Side-chain swaps in a nanobody designed against Avd

The target was the diversity-generating retroelement protein Avd, from Chloroflexota.

Target sequence: MSESPIFVKTYDLIQWLLPRTLKFSREYRFALAVPIQNHAFALQRCLIEAARANEKRETAYHLRQADVELTLLRYKIRLSRDLRVLNFQGYEHAGRLIDEVGRLLGGWMKQRGVDDAKAS

Starting nanobody, numbered sequentially along the chain: QVQLVESGGGLVQAGGSLRLSCAASGSISRFYVMGWYRQAPGKQREVVATSDSDGYTEYADSVKGRFTISRDNDKNTVDLQMNNLKPEDTADYYCRAVEEPRIFRLLSYWGQGTQVTVSS

All structures were computed rather than measured, so every effect on binding drawn from them is a prediction.

1. The first mutant combined Y32F in CDR1 with F104L in CDR3. In the starting design, Y32 rested on target F88, and F104 lay against target R74, Y75 and R78. Benchmarked against that design, the mutant ranked higher for predicted binding and became the template, the best design so far. F32 added target Y91, while L104 met target R74, I77, Y91 and G95 and hydrogen-bonded through its backbone to Y91. Binder Y56 and I103 also gained contacts with target R81 and R74, respectively. Leucine may have fitted a recess closed to the ring, although neither swap was tested alone.

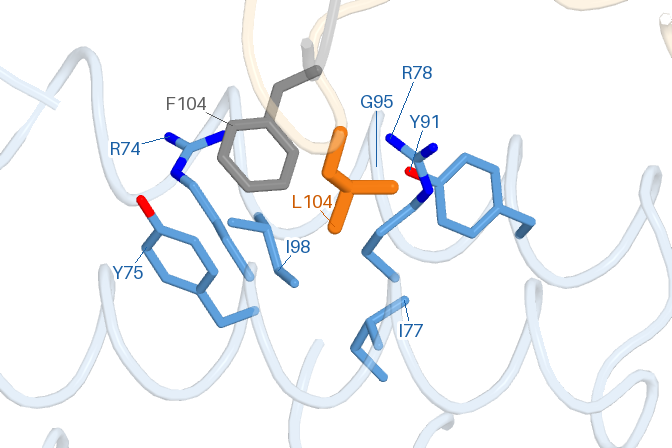
F104L near target R74, I77, Y91 and G95, with the old side chain gray, the new one orange and target residues blue. The close-ups each come from a single predicted structure, whose polar contacts are dashed; the text goes by what most predictions agree on, which may be fewer bonds.

2. R96K changed a CDR3 residue that formed a salt bridge with target E92. The swap was evaluated for its effect on binding, and the prediction was favorable, so it joined Y32F and F104L in the template. Lysine kept the bridge, the binder's L104 backbone gained a hydrogen bond to target R74, and binder L106 left target F88. The smaller cation perhaps let the loop settle differently without sacrificing the charge pair.

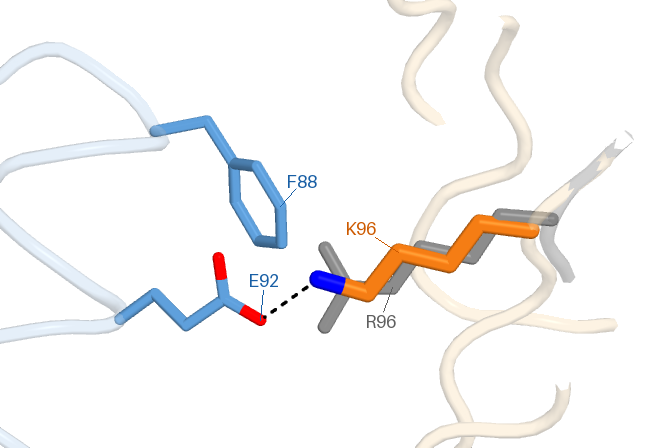
R96K beside target F88 and E92.

3. L104R and L106I replaced the leucine seated against target R74, I77, Y91 and G95 and the one touching target Y91 and E92. Carrying both, the nanobody was predicted to bind far more weakly than the template. R104 retained only the backbone hydrogen bond to R74, while I106 met target Y91 and G95 and made a backbone hydrogen bond to D99. A long, charged side chain probably suited the largely nonpolar site at I77 poorly, though L106I may have shared the blame.

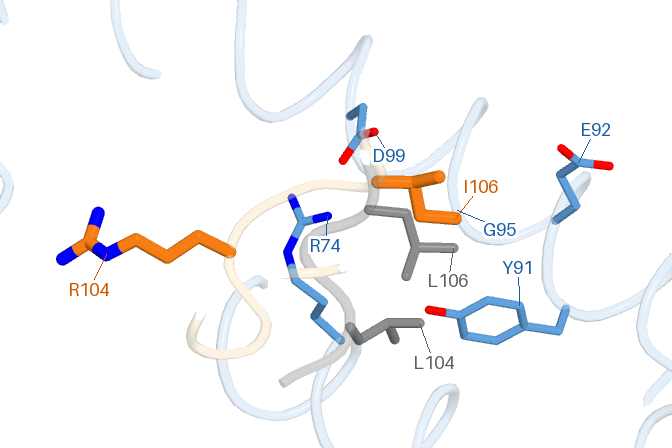
L104R and L106I near target R74, Y91, G95 and D99, with the old binder laid onto the new pose.

4. V98I and L104Y enlarged a valine touching target F88 and the leucine beside target I77, Y91 and G95. Against the template, this mutant ranked far lower for predicted binding. I98 still touched F88, but Y104 lost the leucine's backbone hydrogen bonds and lay on target R74, Y75 and R78, as the original phenylalanine had. This suggested that aromatic rings could not occupy the leucine's site, although the effect of V98I was not separated.

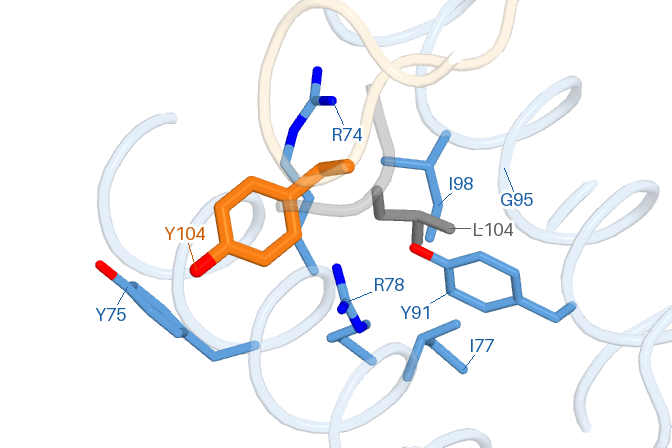
L104Y among target R74, Y75, I77, R78, Y91 and G95.

5. D52F replaced a CDR2 aspartate that formed salt bridges with target R81 and R84. Its computed effect on binding was strongly unfavorable. The phenylalanine could not be placed reliably, so its contacts remained unknown. Removing a negative charge from beside the arginines was a plausible cause.

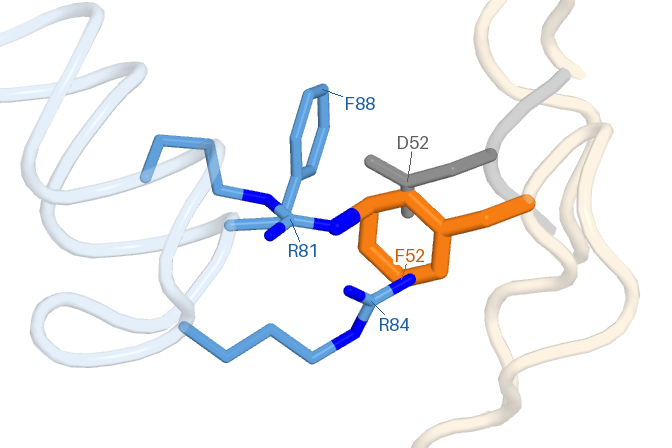
D52F with target R81, R84 and F88.

6. I103F altered a CDR3 residue nestled against target R74, Y75 and R78. With this swap, the nanobody was expected to be a much weaker binder than the template. F103 kept Y75 and R78 but lost R74, which also lost its hydrogen bond to binder L104 and its packing with binder R105. The ring apparently unsettled the neighboring stretch of loop.

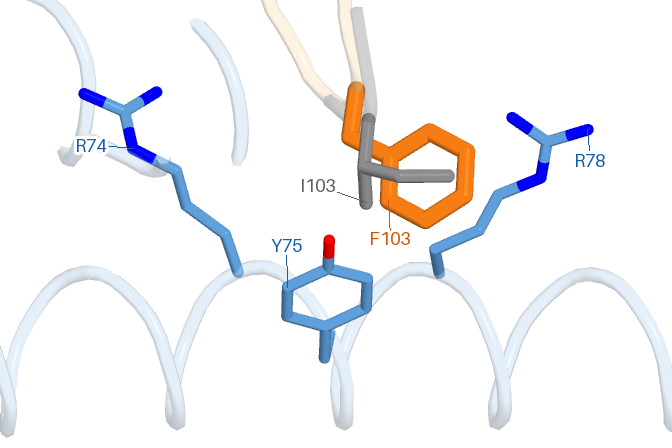
I103F against target R74, Y75 and R78.

7. I103Q put a polar side chain in place of the same isoleucine on target R74, Y75 and R78. Compared with the template, the mutant ranked far lower for modelled binding. Glutamine likewise held Y75 and R78 while the same contacts with R74 disappeared. Since an aromatic and a polar replacement fared alike, isoleucine's compact, branched shape probably mattered beyond its hydrophobicity.

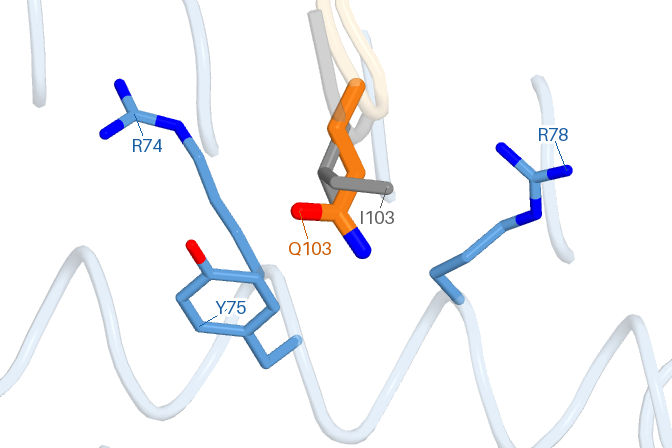
I103Q against target R74, Y75 and R78.

8. T50Y was paired with R105L. T50 only grazed target F88, whereas R105 lay against target R74, despite their like charges, and hydrogen-bonded to the backbone of target A119. The predicted effect on binding was unfavorable. Y50 gained packing on F88 and hydrogen bonds to the target backbone at F88 and Q89, but L105 merely brushed target D99, and binder L104 lost its hydrogen bond to R74. The losses in CDR3 may have outweighed the tyrosine's gains.

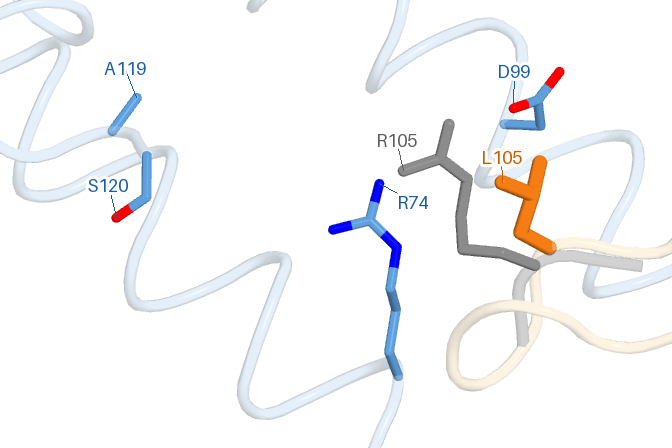
R105L near target R74, D99, A119 and S120.

9. E100D shortened a glutamate that formed a salt bridge with target R78 and both touched and hydrogen-bonded to target Y91. Carrying it, the nanobody was predicted to bind far more weakly than the template. D100 preserved the bridge but lost Y91, and binder I103 came away from target R74 and R78. Charge alone seemed insufficient without the reach of glutamate's extra methylene.

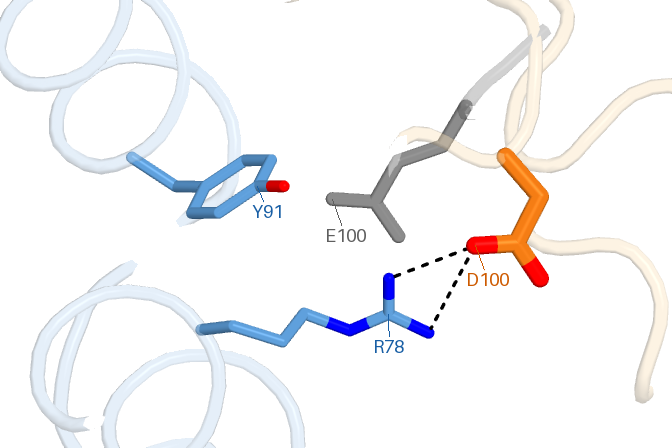
E100D beside target R78 and Y91.

10. E58Q came with R105Y. E58 formed a salt bridge with target R81, touched N87 and hydrogen-bonded to the F88 backbone, while R105 contacted target R74 and A119. Benchmarked against the template, the mutant ranked lower for predicted binding. Q58 kept its partners, but the salt bridge became a hydrogen bond. Y105 touched and hydrogen-bonded to R74 but lost A119. Either the neutralized charge or the lost backbone contact could have been responsible.

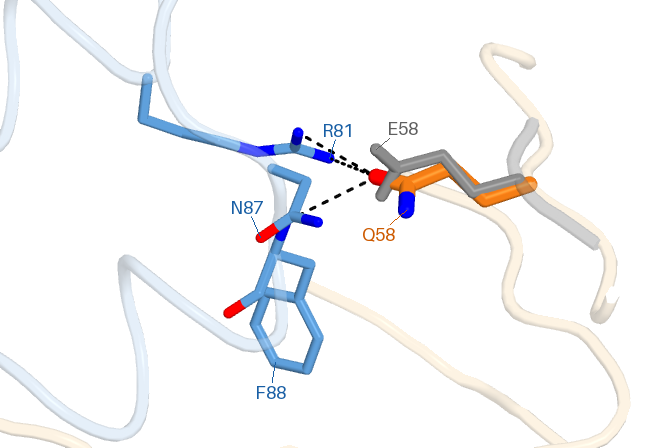
E58Q with target R81, N87 and F88.

11. Y56T and I103D replaced a CDR2 tyrosine lying on target R81 and R84 and the isoleucine on target R74, Y75 and R78. The pair was evaluated for binding, and the prediction was strongly unfavorable. T56 hydrogen-bonded to R84, D103 scarcely reached R74, and binder L104 lost target I77. Even near arginines, the new acid formed no salt bridge, and lost packing at both positions probably contributed.

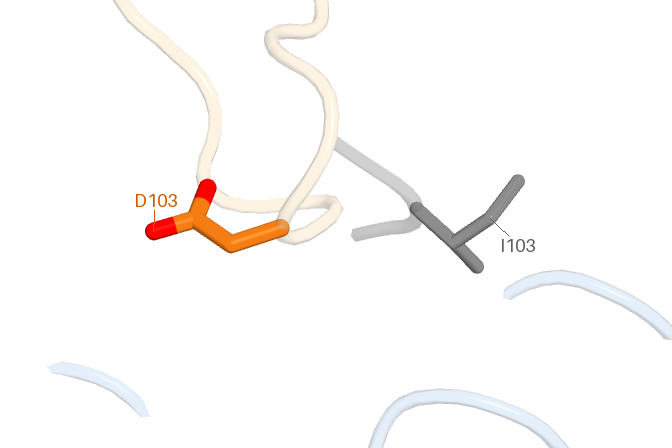
I103D, with the old binder laid onto the new pose and no target residue close enough to be drawn.

12. I103W and L106K changed the isoleucine on target R74, Y75 and R78 and the leucine on target Y91 and E92. With both, the nanobody was expected to bind much more weakly than the template. W103 held only Y75, and K106 hardly met E92 despite their opposite charges. Binder L104 lost its backbone hydrogen bonds and its contact with target I77, suggesting that added bulk, charge or both had displaced the loop.

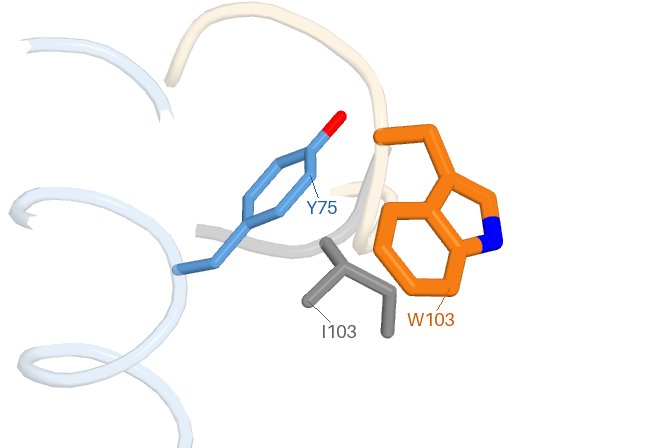
I103W beside target Y75, with the old binder laid onto the new pose.

13. F32L and D52I removed a ring touching target R78, F88 and Y91 and the acid paired with target R81 and R84. This mutant ranked below the template for computed binding. L32 touched R81 instead, I52 only skimmed R84, and R81 traded its salt bridge with binder E58 for one with binder E100. New polar contacts elsewhere apparently did not repay the lost packing and charge pairs.

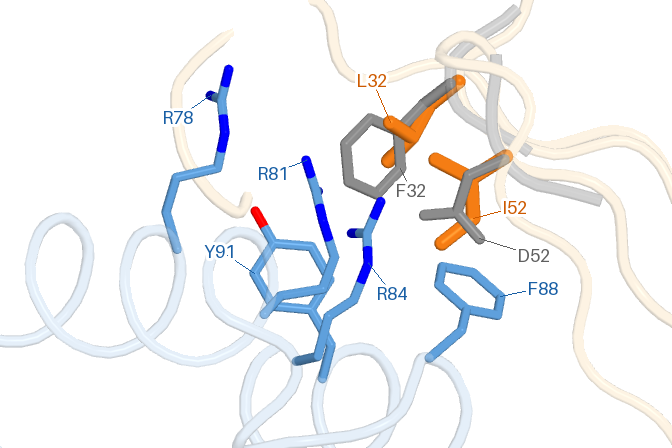
F32L and D52I among target R78, R81, R84, F88 and Y91.

14. V33Y and E58Y replaced a valine on target F88 and the glutamate that engaged target R81, N87 and F88. The modelled effect on binding was strongly unfavorable. Y33 kept F88 and both touched and hydrogen-bonded to R81, while Y58 touched only target Q89. Losing the glutamate's salt bridge and backbone hydrogen bond was a likely cost, though crowding by Y33 could not be excluded.

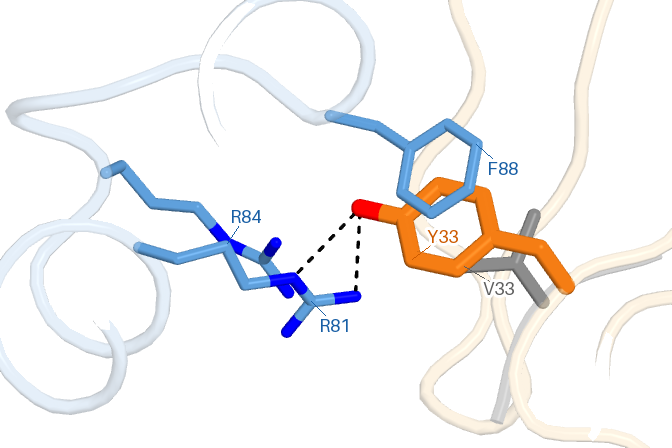
V33Y near target R81, R84 and F88.

15. Y56A removed the ring that lay against target R81 and R84. Carrying this swap, the nanobody was predicted to be a weaker binder than the template. Alanine made only a marginal contact with R84. A broad aromatic face can support arginine side chains, and a methyl group was presumably too small to do so.

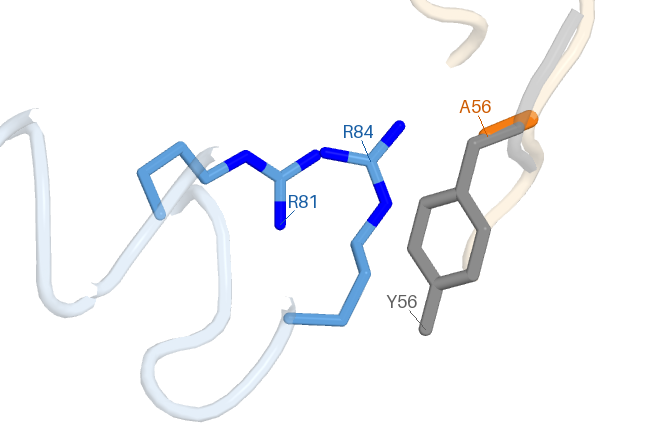
Y56A beside target R81 and R84.

16. E100R and R102S changed the glutamate that engaged target R78 and Y91 and an arginine hydrogen-bonded to the backbone of target S120. Set against the template, the mutant ranked far lower for predicted binding. R100 found a salt bridge with target D82 but sat against the like-charged R78, while S102 lost S120 and only brushed R78. Charge reversal probably hurt, although its share was not isolated.

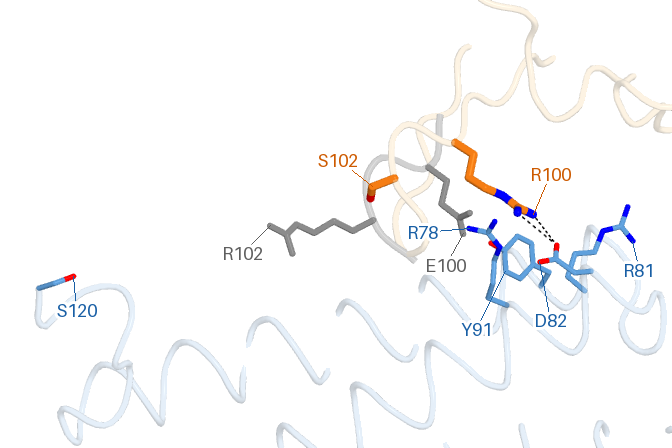
E100R and R102S with target R78, R81, D82, Y91 and S120.

17. Y56F and V98A trimmed the tyrosine on target R81 and R84 and the valine on target F88. When the pair was evaluated for binding, the prediction was unfavorable. F56 kept both arginines, but A98 scarcely reached F88, which now also touched binder L106. The contacts pointed to thinner packing at binder position 98 as the likelier cause.

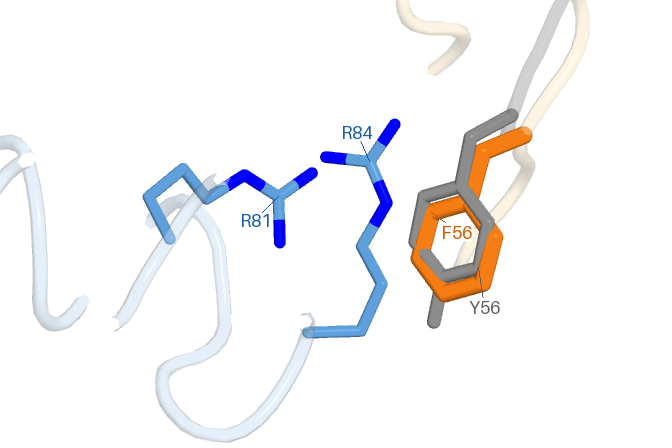
Y56F, from the double mutant, with target R81 and R84.

18. Y56F alone removed the hydroxyl from the ring resting on target R81 and R84. With it, the nanobody was expected to bind about as well as the template, which was retained. F56 made the same contacts, so the ring appeared to matter more than its hydroxyl. This also implicated V98A in the preceding mutant's loss.

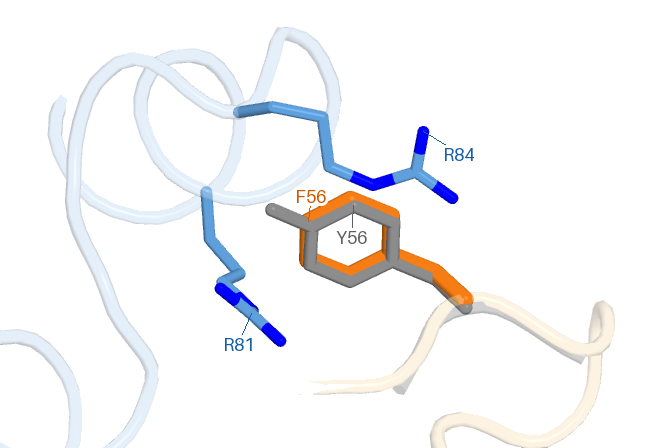
Y56F alone, with target R81 and R84.

19. F32S and L104F replaced the ring on target R78, F88 and Y91 and the leucine on target R74, I77, Y91 and G95. Benchmarked against the template, the mutant ranked far lower for predicted binding. S32 made no lasting contact, and F104 returned to target R74, Y75 and R78. Both positions thus lost Y91, as did the packing from binder E100, which plausibly explained their combined cost.

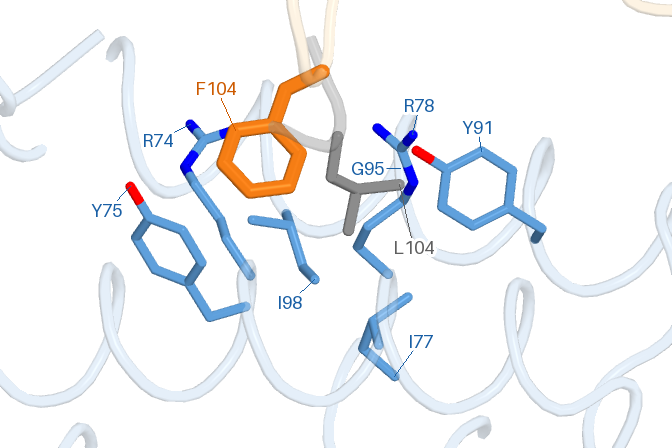
L104F among target R74, Y75, I77, R78, Y91 and G95.

The best design overall was mutant 2, carrying Y32F, R96K and F104L. It ranked above the starting nanobody for predicted binding, and its interface was modelled with confidence.

Final sequence: QVQLVESGGGLVQAGGSLRLSCAASGSISRFFVMGWYRQAPGKQREVVATSDSDGYTEYADSVKGRFTISRDNDKNTVDLQMNNLKPEDTADYYCKAVEEPRILRLLSYWGQGTQVTVSS

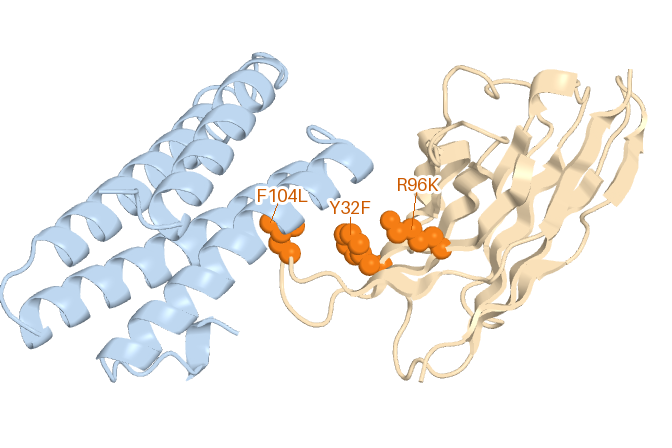
The whole final complex, with the target pale blue, the binder pale orange and the side chains changed by Y32F, R96K and F104L as orange spheres.

The predictions favored a binder that met Avd's arginines with acids and covered the neighboring surface with closely fitted nonpolar groups. In CDR2, D52, D54 and E58 paired with the target's R81 and R84 patch, supported by an aromatic ring, either tyrosine or phenylalanine, at binder position 56. Binder position 100 needed glutamate's length to engage both target R78 and Y91, and lysine was preferred to arginine at binder position 96, opposite target E92. Binder F32, V33 and V98 covered target F88. In CDR3, branched aliphatic side chains were favored, with I103 on target R74, Y75 and R78, L104 beside target I77, Y91 and G95, and L106 on target Y91 and E92.

Single swaps argued against replacing binder D52 with a nonpolar ring, shortening E100, removing the ring at 56, or putting an aromatic or polar residue at 103. Paired swaps argued, less directly, against rings or arginine at 104, smaller residues at 32 and 98, and giving up E58 or R105. Overall, the predictions favored keeping the charge pairs and the fit of CDR3 over gaining new hydrogen bonds at their expense.